Student: The target is the [ribosomal protein bS18]-alanine N-acetyltransferase from Chromobacteriaceae: MSSVRLFHPTDPQQLASLEQQATQHPWRVGQYRDSLAAGYPCYGLFGDDGSLMGFALIMRVLDEAEILNIVIAKEHQSQGFGLQLMQSMLHNLRDDCCHRLFLEVRESNAPARKLYQRCGFRQCGLRKNYYPVSGGREHAILMEASL

The starting design is a 67-residue minibinder: MEAKRYFGNYDEDFKEFVRELIERIYKRYLEYKEAYENGDESALAMVEEGIAQLEFYTAYYEELLKR

Predicted complex (target, then binder):
Amino acid sequence: MSSVRLFHPTDPQQLASLEQQATQHPWRVGQYRDSLAAGYPCYGLFGDDGSLMGFALIMRVLDEAEILNIVIAKEHQSQGFGLQLMQSMLHNLRDDCCHRLFLEVRESNAPARKLYQRCGFRQCGLRKNYYPVSGGREHAILMEASL
Amino acid sequence: MEAKRYFGNYDEDFKEFVRELIERIYKRYLEYKEAYENGDESALAMVEEGIAQLEFYTAYYEELLKR
């Protein structure tokens, strides 16, 4: 039975390695190092054996927060674990007086956008030509949820 | 499922991200401070948190500028 909790990663390479296998455009290890040094909270999805199956790095501004990166390990994708991680994190943030949560997602990522809409997110903005793609750039959709 | 902030020119984009973060904290802090000054005692905790976040991130930003 998997579980979600706040944790304090001590090794930015653990996060970087998990993402490198999971996505085509991973953060570099230095970005994880700087984010952990900045004290950004990290939610982890853990298996029964204590293994890290996914994580979300967030940044908190008083009663608001932003998901800076959210990752499910490749071997655990498309099994409902992304929804589990998001829903548990939303519950914890609501209990910790967080009233709004933001995220940014590729315009072309319809499955993710639909998942976030089911979790209570709605589009609140757009960053033009933000993400690189083959042969150009694509927009980022900014989304928010009231908690 | 992928929600991710992108940093193209990492060092400069990250410094700018932290600078913008300080601005977001300050604006939200001022809103809570005004509410507290207008009698909303429940705003005090957020006023105190805002001060703490501003102190932390301004010091952190100064360190980033040295890199």

How does it sit?

Tutor: All structures and binding effects here are computed, and none is measured. The binder's N-terminal loop threads between target strands, making backbone hydrogen bonds to Leu68, Ile70 and Glu104. Its first helix lies along target Met59 to Asp63, and its second reaches toward target Ala38 and Tyr40. We'll call the best design so far the template and compare each new design with it.

Student: What happens with I25R+Q53E?

Tutor: That design is far less likely to bind, by the model. In the template, binder Ile25 rests against target Val61, and binder Gln53 hydrogen-bonds to the backbone of target Arg60. With both mutated, no reliable placement emerges, so there are no new contacts to read. Putting charges beside a hydrophobic stretch may be costly, but neither mutation can be singled out.

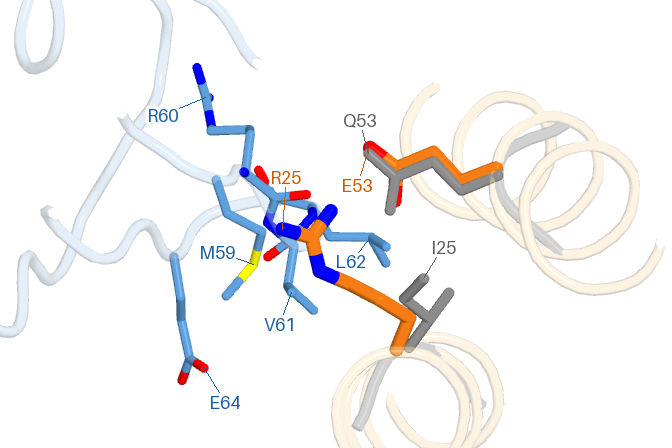
I25R+Q53E is laid onto the template's pose near target Met59, Arg60, Val61, Leu62 and Glu64, with old side chains gray, new ones orange and target residues blue. Only one of the repeated predictions is pictured each time, with dashes for its possible hydrogen bonds; the description keeps to bonds found in a majority of the models.

Student: And A3L+G50A?

Tutor: The pair is predicted to be very harmful. Binder Ala3 hydrogen-bonds through its backbone to target Ile70 and Tyr116. Leucine touches more of the target, including Ile67 and Asn69, but loses those bonds, and binder Lys4 loses its backbone bond to target Glu104. On the second helix, Ala50 meets target Leu62, which glycine only grazes. Extra bulk may push the loop or the helix out of place.

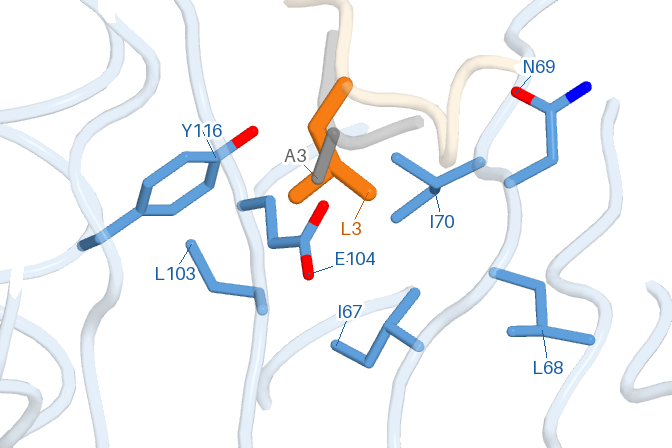
A3L is shown among target Ile67, Leu68, Asn69, Ile70, Leu103, Glu104 and Tyr116.

Student: What does Y60F do?

Tutor: It is predicted to be helpful, and this design becomes the template. Binder Tyr60 hydrogen-bonds to the backbone of target Asp34 and leans on Ala38. Phenylalanine gives up that bond and lies against both target Ala37 and Ala38. These alanines offer a small nonpolar surface, which probably suits a ring with no hydroxyl to accommodate.

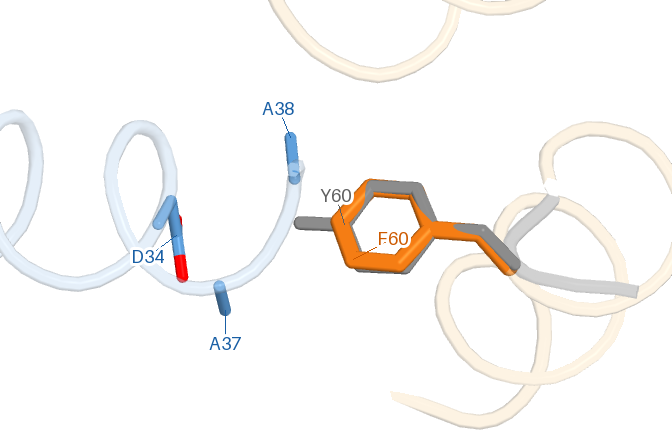
Y60F is shown beside target Asp34, Ala37 and Ala38.

Student: How about Y6L+G50V?

Tutor: By the model, binding becomes much less likely, and the binder has no dependable position. In the template, binder Tyr6 nestles against target Tyr130, Tyr131 and Pro132, a natural setting for an aromatic ring. Leucine removes that ring, while valine adds a branched side chain at binder position 50, close to target Leu62. Either could be responsible.

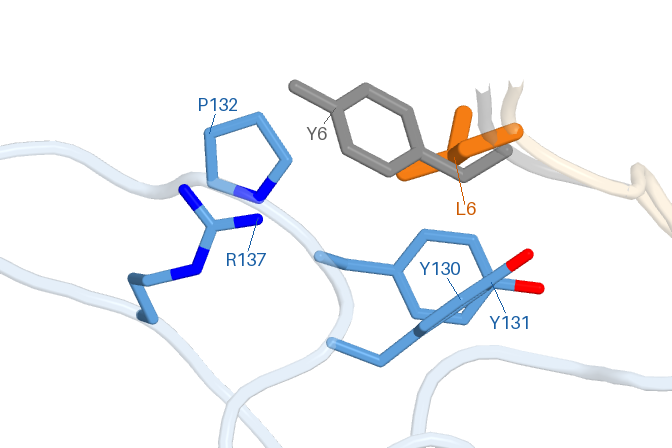
Y6L is shown with target Tyr130, Tyr131, Pro132 and Arg137.

Student: What about F7L+G50A?

Tutor: A strongly harmful effect is predicted. Binder Leu7 sits more closely against target Trp27 and Gln31 than phenylalanine does, and Ala50 again meets target Leu62. Yet binder Arg24 slips off target Val61, and binder Tyr32 loses its close fit against target Asp63. Enlarging Gly50 is a recurring suspect, though it has always come with another mutation.

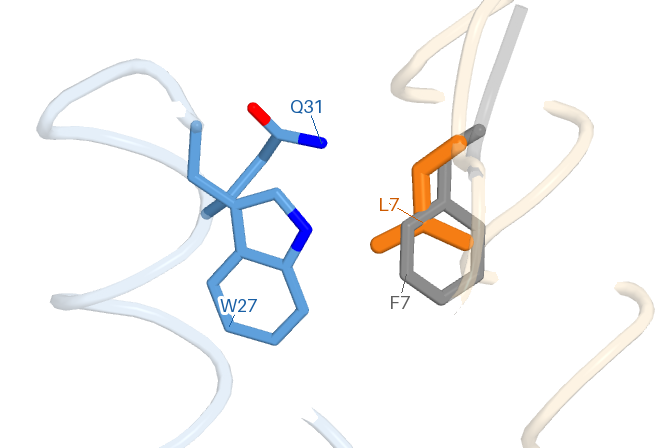
F7L is shown next to target Trp27 and Gln31.

Student: What does A3G do by itself?

Tutor: It is predicted to be harmless, with no clear gain, so the template stays. Glycine loses the binder alanine's nonpolar contact with target Leu103 and Tyr116 but keeps the backbone bonds to Ile70 and Tyr116. Binder Glu2 also gains a salt bridge to target Arg106. The backbone seems to matter more here than the methyl group.

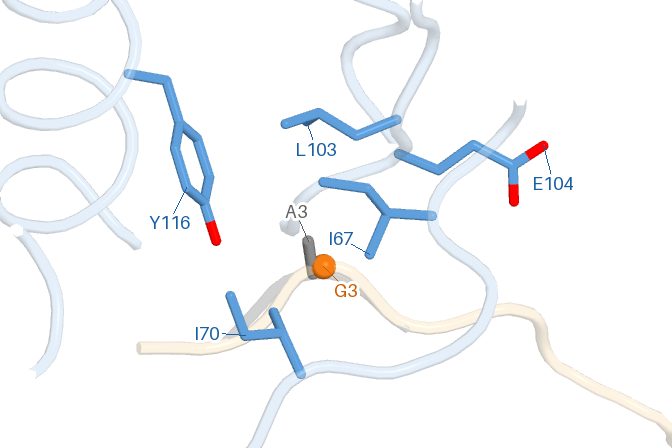
A3G is shown among target Ile67, Ile70, Leu103, Glu104 and Tyr116.

Student: And K4Y+Q53Y?

Tutor: This design is much less likely to bind, by the model. Binder Lys4 forms a salt bridge with target Glu19, bonds to the backbone of His25 and touches Trp27. Tyrosine loses these, instead contacting target Tyr131 and hydrogen-bonding to Arg106. Binder Tyr53 trades the bond to target Arg60 for contact with Leu62. The new contacts apparently cannot replace the old ones, though each mutation's share is unknown.

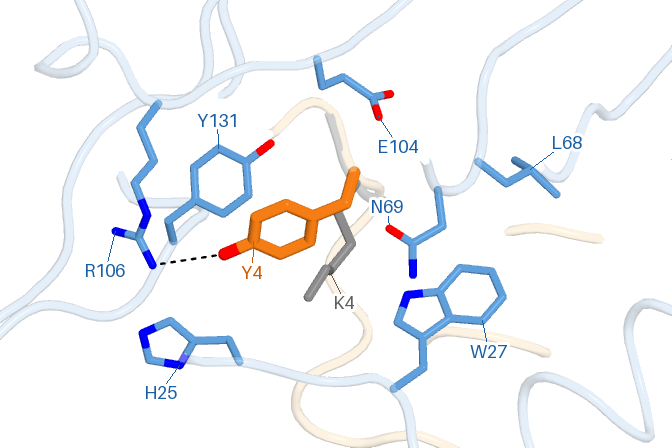
K4Y is shown with target His25, Trp27, Leu68, Asn69, Glu104, Arg106 and Tyr131.

Student: What comes of F56M+F60Y?

Tutor: Together they are predicted to be harmful. Binder Met56 only brushes target Ala38, where phenylalanine sits firmly. Binder Tyr60 regains its bond to target Asp34 but leaves Ala37, and binder Tyr57 loses its bond to the Ala38 backbone. Since F60Y undoes a helpful mutation, it probably explains at least part of the decline.

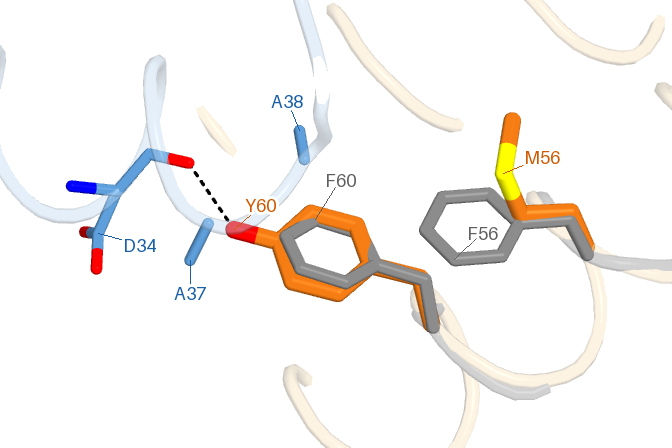
F56M+F60Y is shown near target Asp34, Ala37 and Ala38.

Student: How does K4A+R28L fare?

Tutor: The model makes it less likely to bind. Binder Ala4 keeps the backbone bonds to target Glu104 and Tyr131 but cannot reach Glu19 or His25. Binder Leu28 stays against target Leu62 and touches Glu64, while losing arginine's salt bridge to Asp63. Both mutations remove a positive charge facing an acidic residue, a plausible cause of the loss.

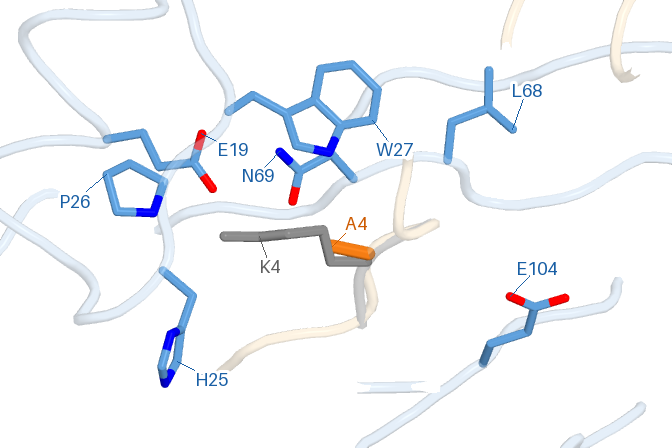
K4A is shown with target Glu19, His25, Pro26, Trp27, Leu68, Asn69 and Glu104.

Student: What about Y10D+F17M?

Tutor: This pair is predicted to be helpful, and both mutations enter the template. Binder Tyr10 touches target Gln31 and hydrogen-bonds to Asp34, whereas aspartate merely skims target Arg28. Binder Met17 keeps phenylalanine's partners, target Tyr40, Met59 and Leu68, and binder Phe7 now settles against Gln31. Flexible methionine may fit its hydrophobic patch more comfortably, but the contacts don't clearly explain the gain.

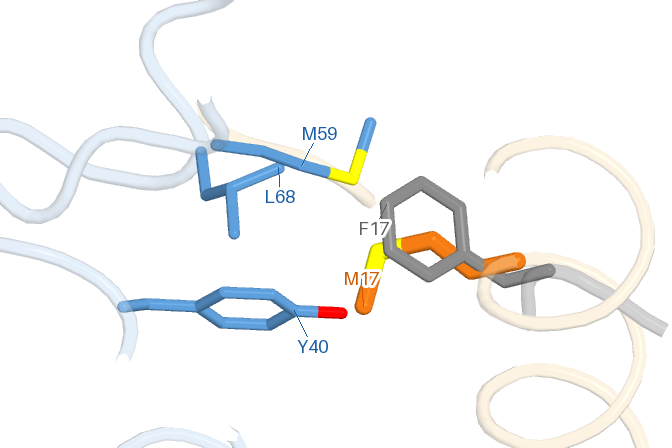
F17M is shown against target Tyr40, Met59 and Leu68.

Student: And L21Q+Q53M?

Tutor: The design is more likely to bind, by the model, and becomes the template. Binder Gln21 keeps leucine's contact with target Tyr40 and Met59 and adds hydrogen bonds to Tyr40 and the Arg60 backbone. Binder Gln53 has only a faint touch on the target by now, while methionine lies against Arg60 and Leu62. Binder Arg24 also gains a salt bridge to target Glu64. Each new side chain seems matched to its surroundings, though the credit belongs to the pair.

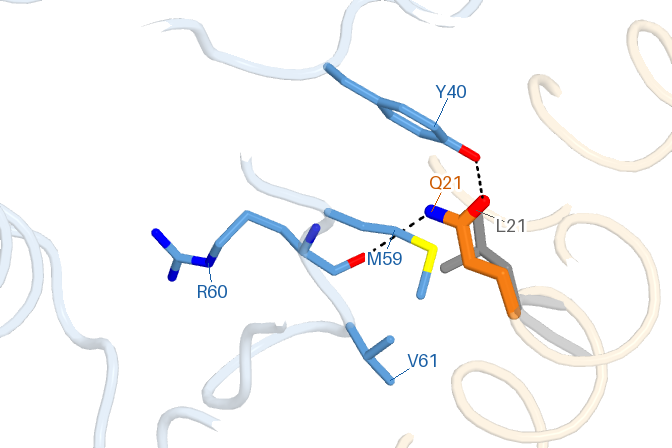
L21Q is shown with target Tyr40, Met59, Arg60 and Val61.

Student: What does N9D+E49D do?

Tutor: The prediction is that it is harmless but no better, so it isn't kept. Binder Asp9 forms a salt bridge and a backbone hydrogen bond with target Arg28, which asparagine hardly reaches. The shorter Asp49 largely loses binder Glu49's contact with target Leu62. These effects may cancel, or both may be minor.

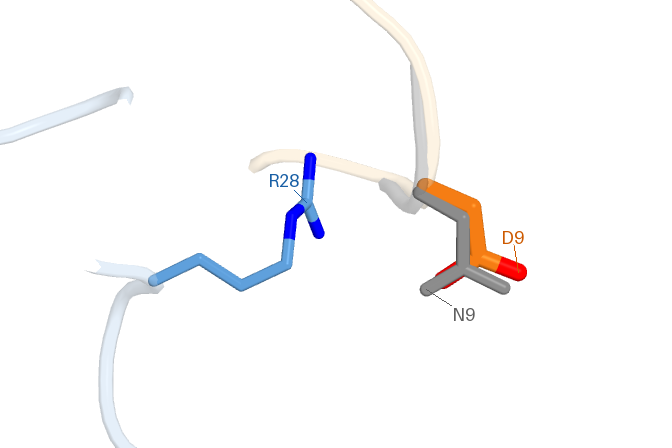
N9D is shown beside target Arg28.

Student: How about Y57V?

Tutor: It leaves the design about as likely to bind, by the model, and the template stands. Binder Tyr57 touches target Ala38 and Tyr40 and hydrogen-bonds to the Ala38 backbone, while valine makes no lasting target contact. Those interactions look useful but appear to be dispensable.

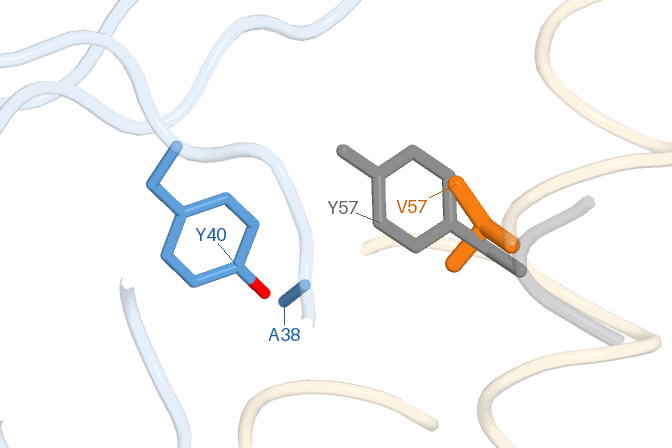
Y57V is shown near target Ala38 and Tyr40.

Student: And G50F+Y57V?

Tutor: That combination is predicted to be very harmful. Binder Val57 again loses touch with the target, and Phe50 presses against target Leu62. Binder Met17 leaves target Met59, and the hydrogen bonds from binder Gln21 to target Arg60 and from binder Tyr32 to target Asp63 disappear. Because Y57V alone is harmless, this points to G50F. A side chain there may crowd Leu62 or the binder's own helices, which would also fit the alanine and valine designs.

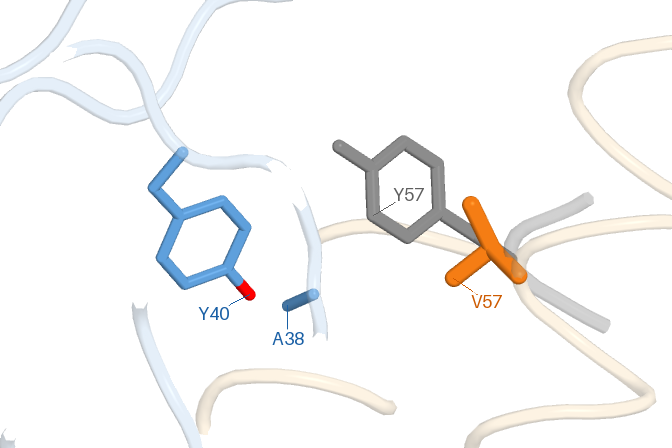
Y57V is shown in the G50F+Y57V design, with target Ala38 and Tyr40.

Student: What happens with F7L+Y32W?

Tutor: These mutations are predicted to be harmless, without enough benefit to change the template. Binder Leu7 keeps phenylalanine's contact with target Trp27 and Gln31. Binder Trp32, like tyrosine, rests against target Asp63 and hydrogen-bonds to it, so both swaps preserve the local chemistry. This also suggests that G50A drives the loss in F7L+G50A, although the templates differ.

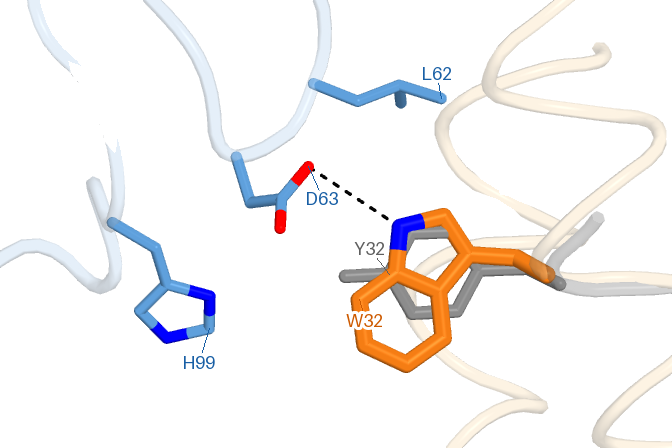
Y32W is shown with target Leu62, Asp63 and His99.

Student: What about Q21L+M53K?

Tutor: By the model, this design is less likely to bind. Binder Leu21 still touches target Tyr40 and Met59 but cannot make glutamine's hydrogen bonds. Binder Lys53 loses methionine's hold on target Arg60 and Leu62, perhaps because its charge is unwelcome near arginine. The salt bridge from binder Arg24 to target Glu64 goes too. Again, the effects of positions 21 and 53 can't be separated.

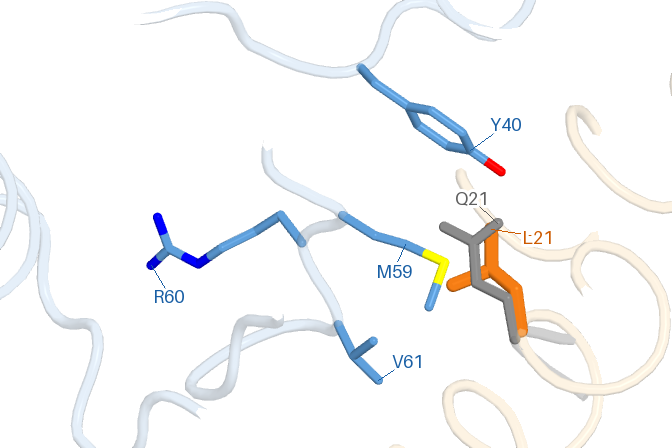
Q21L is shown with target Tyr40, Met59, Arg60 and Val61.

Student: Which design is best overall?

Tutor: The one carrying Y10D+F17M+L21Q+Q53M+Y60F. By the model, it is far more likely to bind than the starting design, and its interface is predicted with confidence.

Its sequence is: MEAKRYFGNDDEDFKEMVREQIERIYKRYLEYKEAYENGDESALAMVEEGIAMLEFYTAFYEELLKR

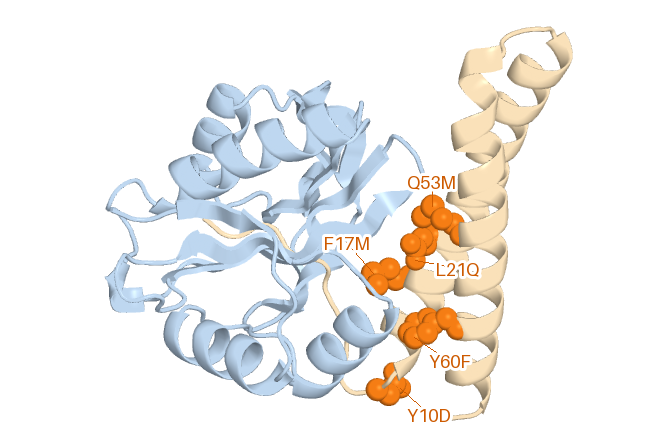
The whole final complex is shown with the target pale blue, the binder pale orange and the side chains that differ from the start as orange spheres.

Student: So what does this target want from a binder?

Tutor: The predictions favor an N-terminal loop that keeps its backbone bonds to target Leu68, Ile70 and Glu104. That goes with a small residue at binder position 3, lysine at 4 reaching target Glu19, and tyrosine at 6 against target Tyr130 to Pro132, though the evidence for 4 and 6 comes from paired mutations.

On the first helix, they favor methionine at 17, introduced alongside aspartate at 10, and hydrogen-bonding glutamine at 21 near target Tyr40 and Arg60. The best design also keeps hydrophobic Ile25 against target Val61, and Arg24 and Arg28 facing the target's acidic Asp63, Glu64 and Glu66. On the second helix, they favor glycine at 50, methionine at 53 against target Arg60 and Leu62, and phenylalanines at 56 and 60 over the target's Ala37 and Ala38 patch. Binder positions 7, 32 and 57 tolerate the swaps tried.

Above all, the predictions argue against enlarging Gly50. They also caution against bulk at 3, charge at 25 or 53, and removing the positive charges at 4 and 28.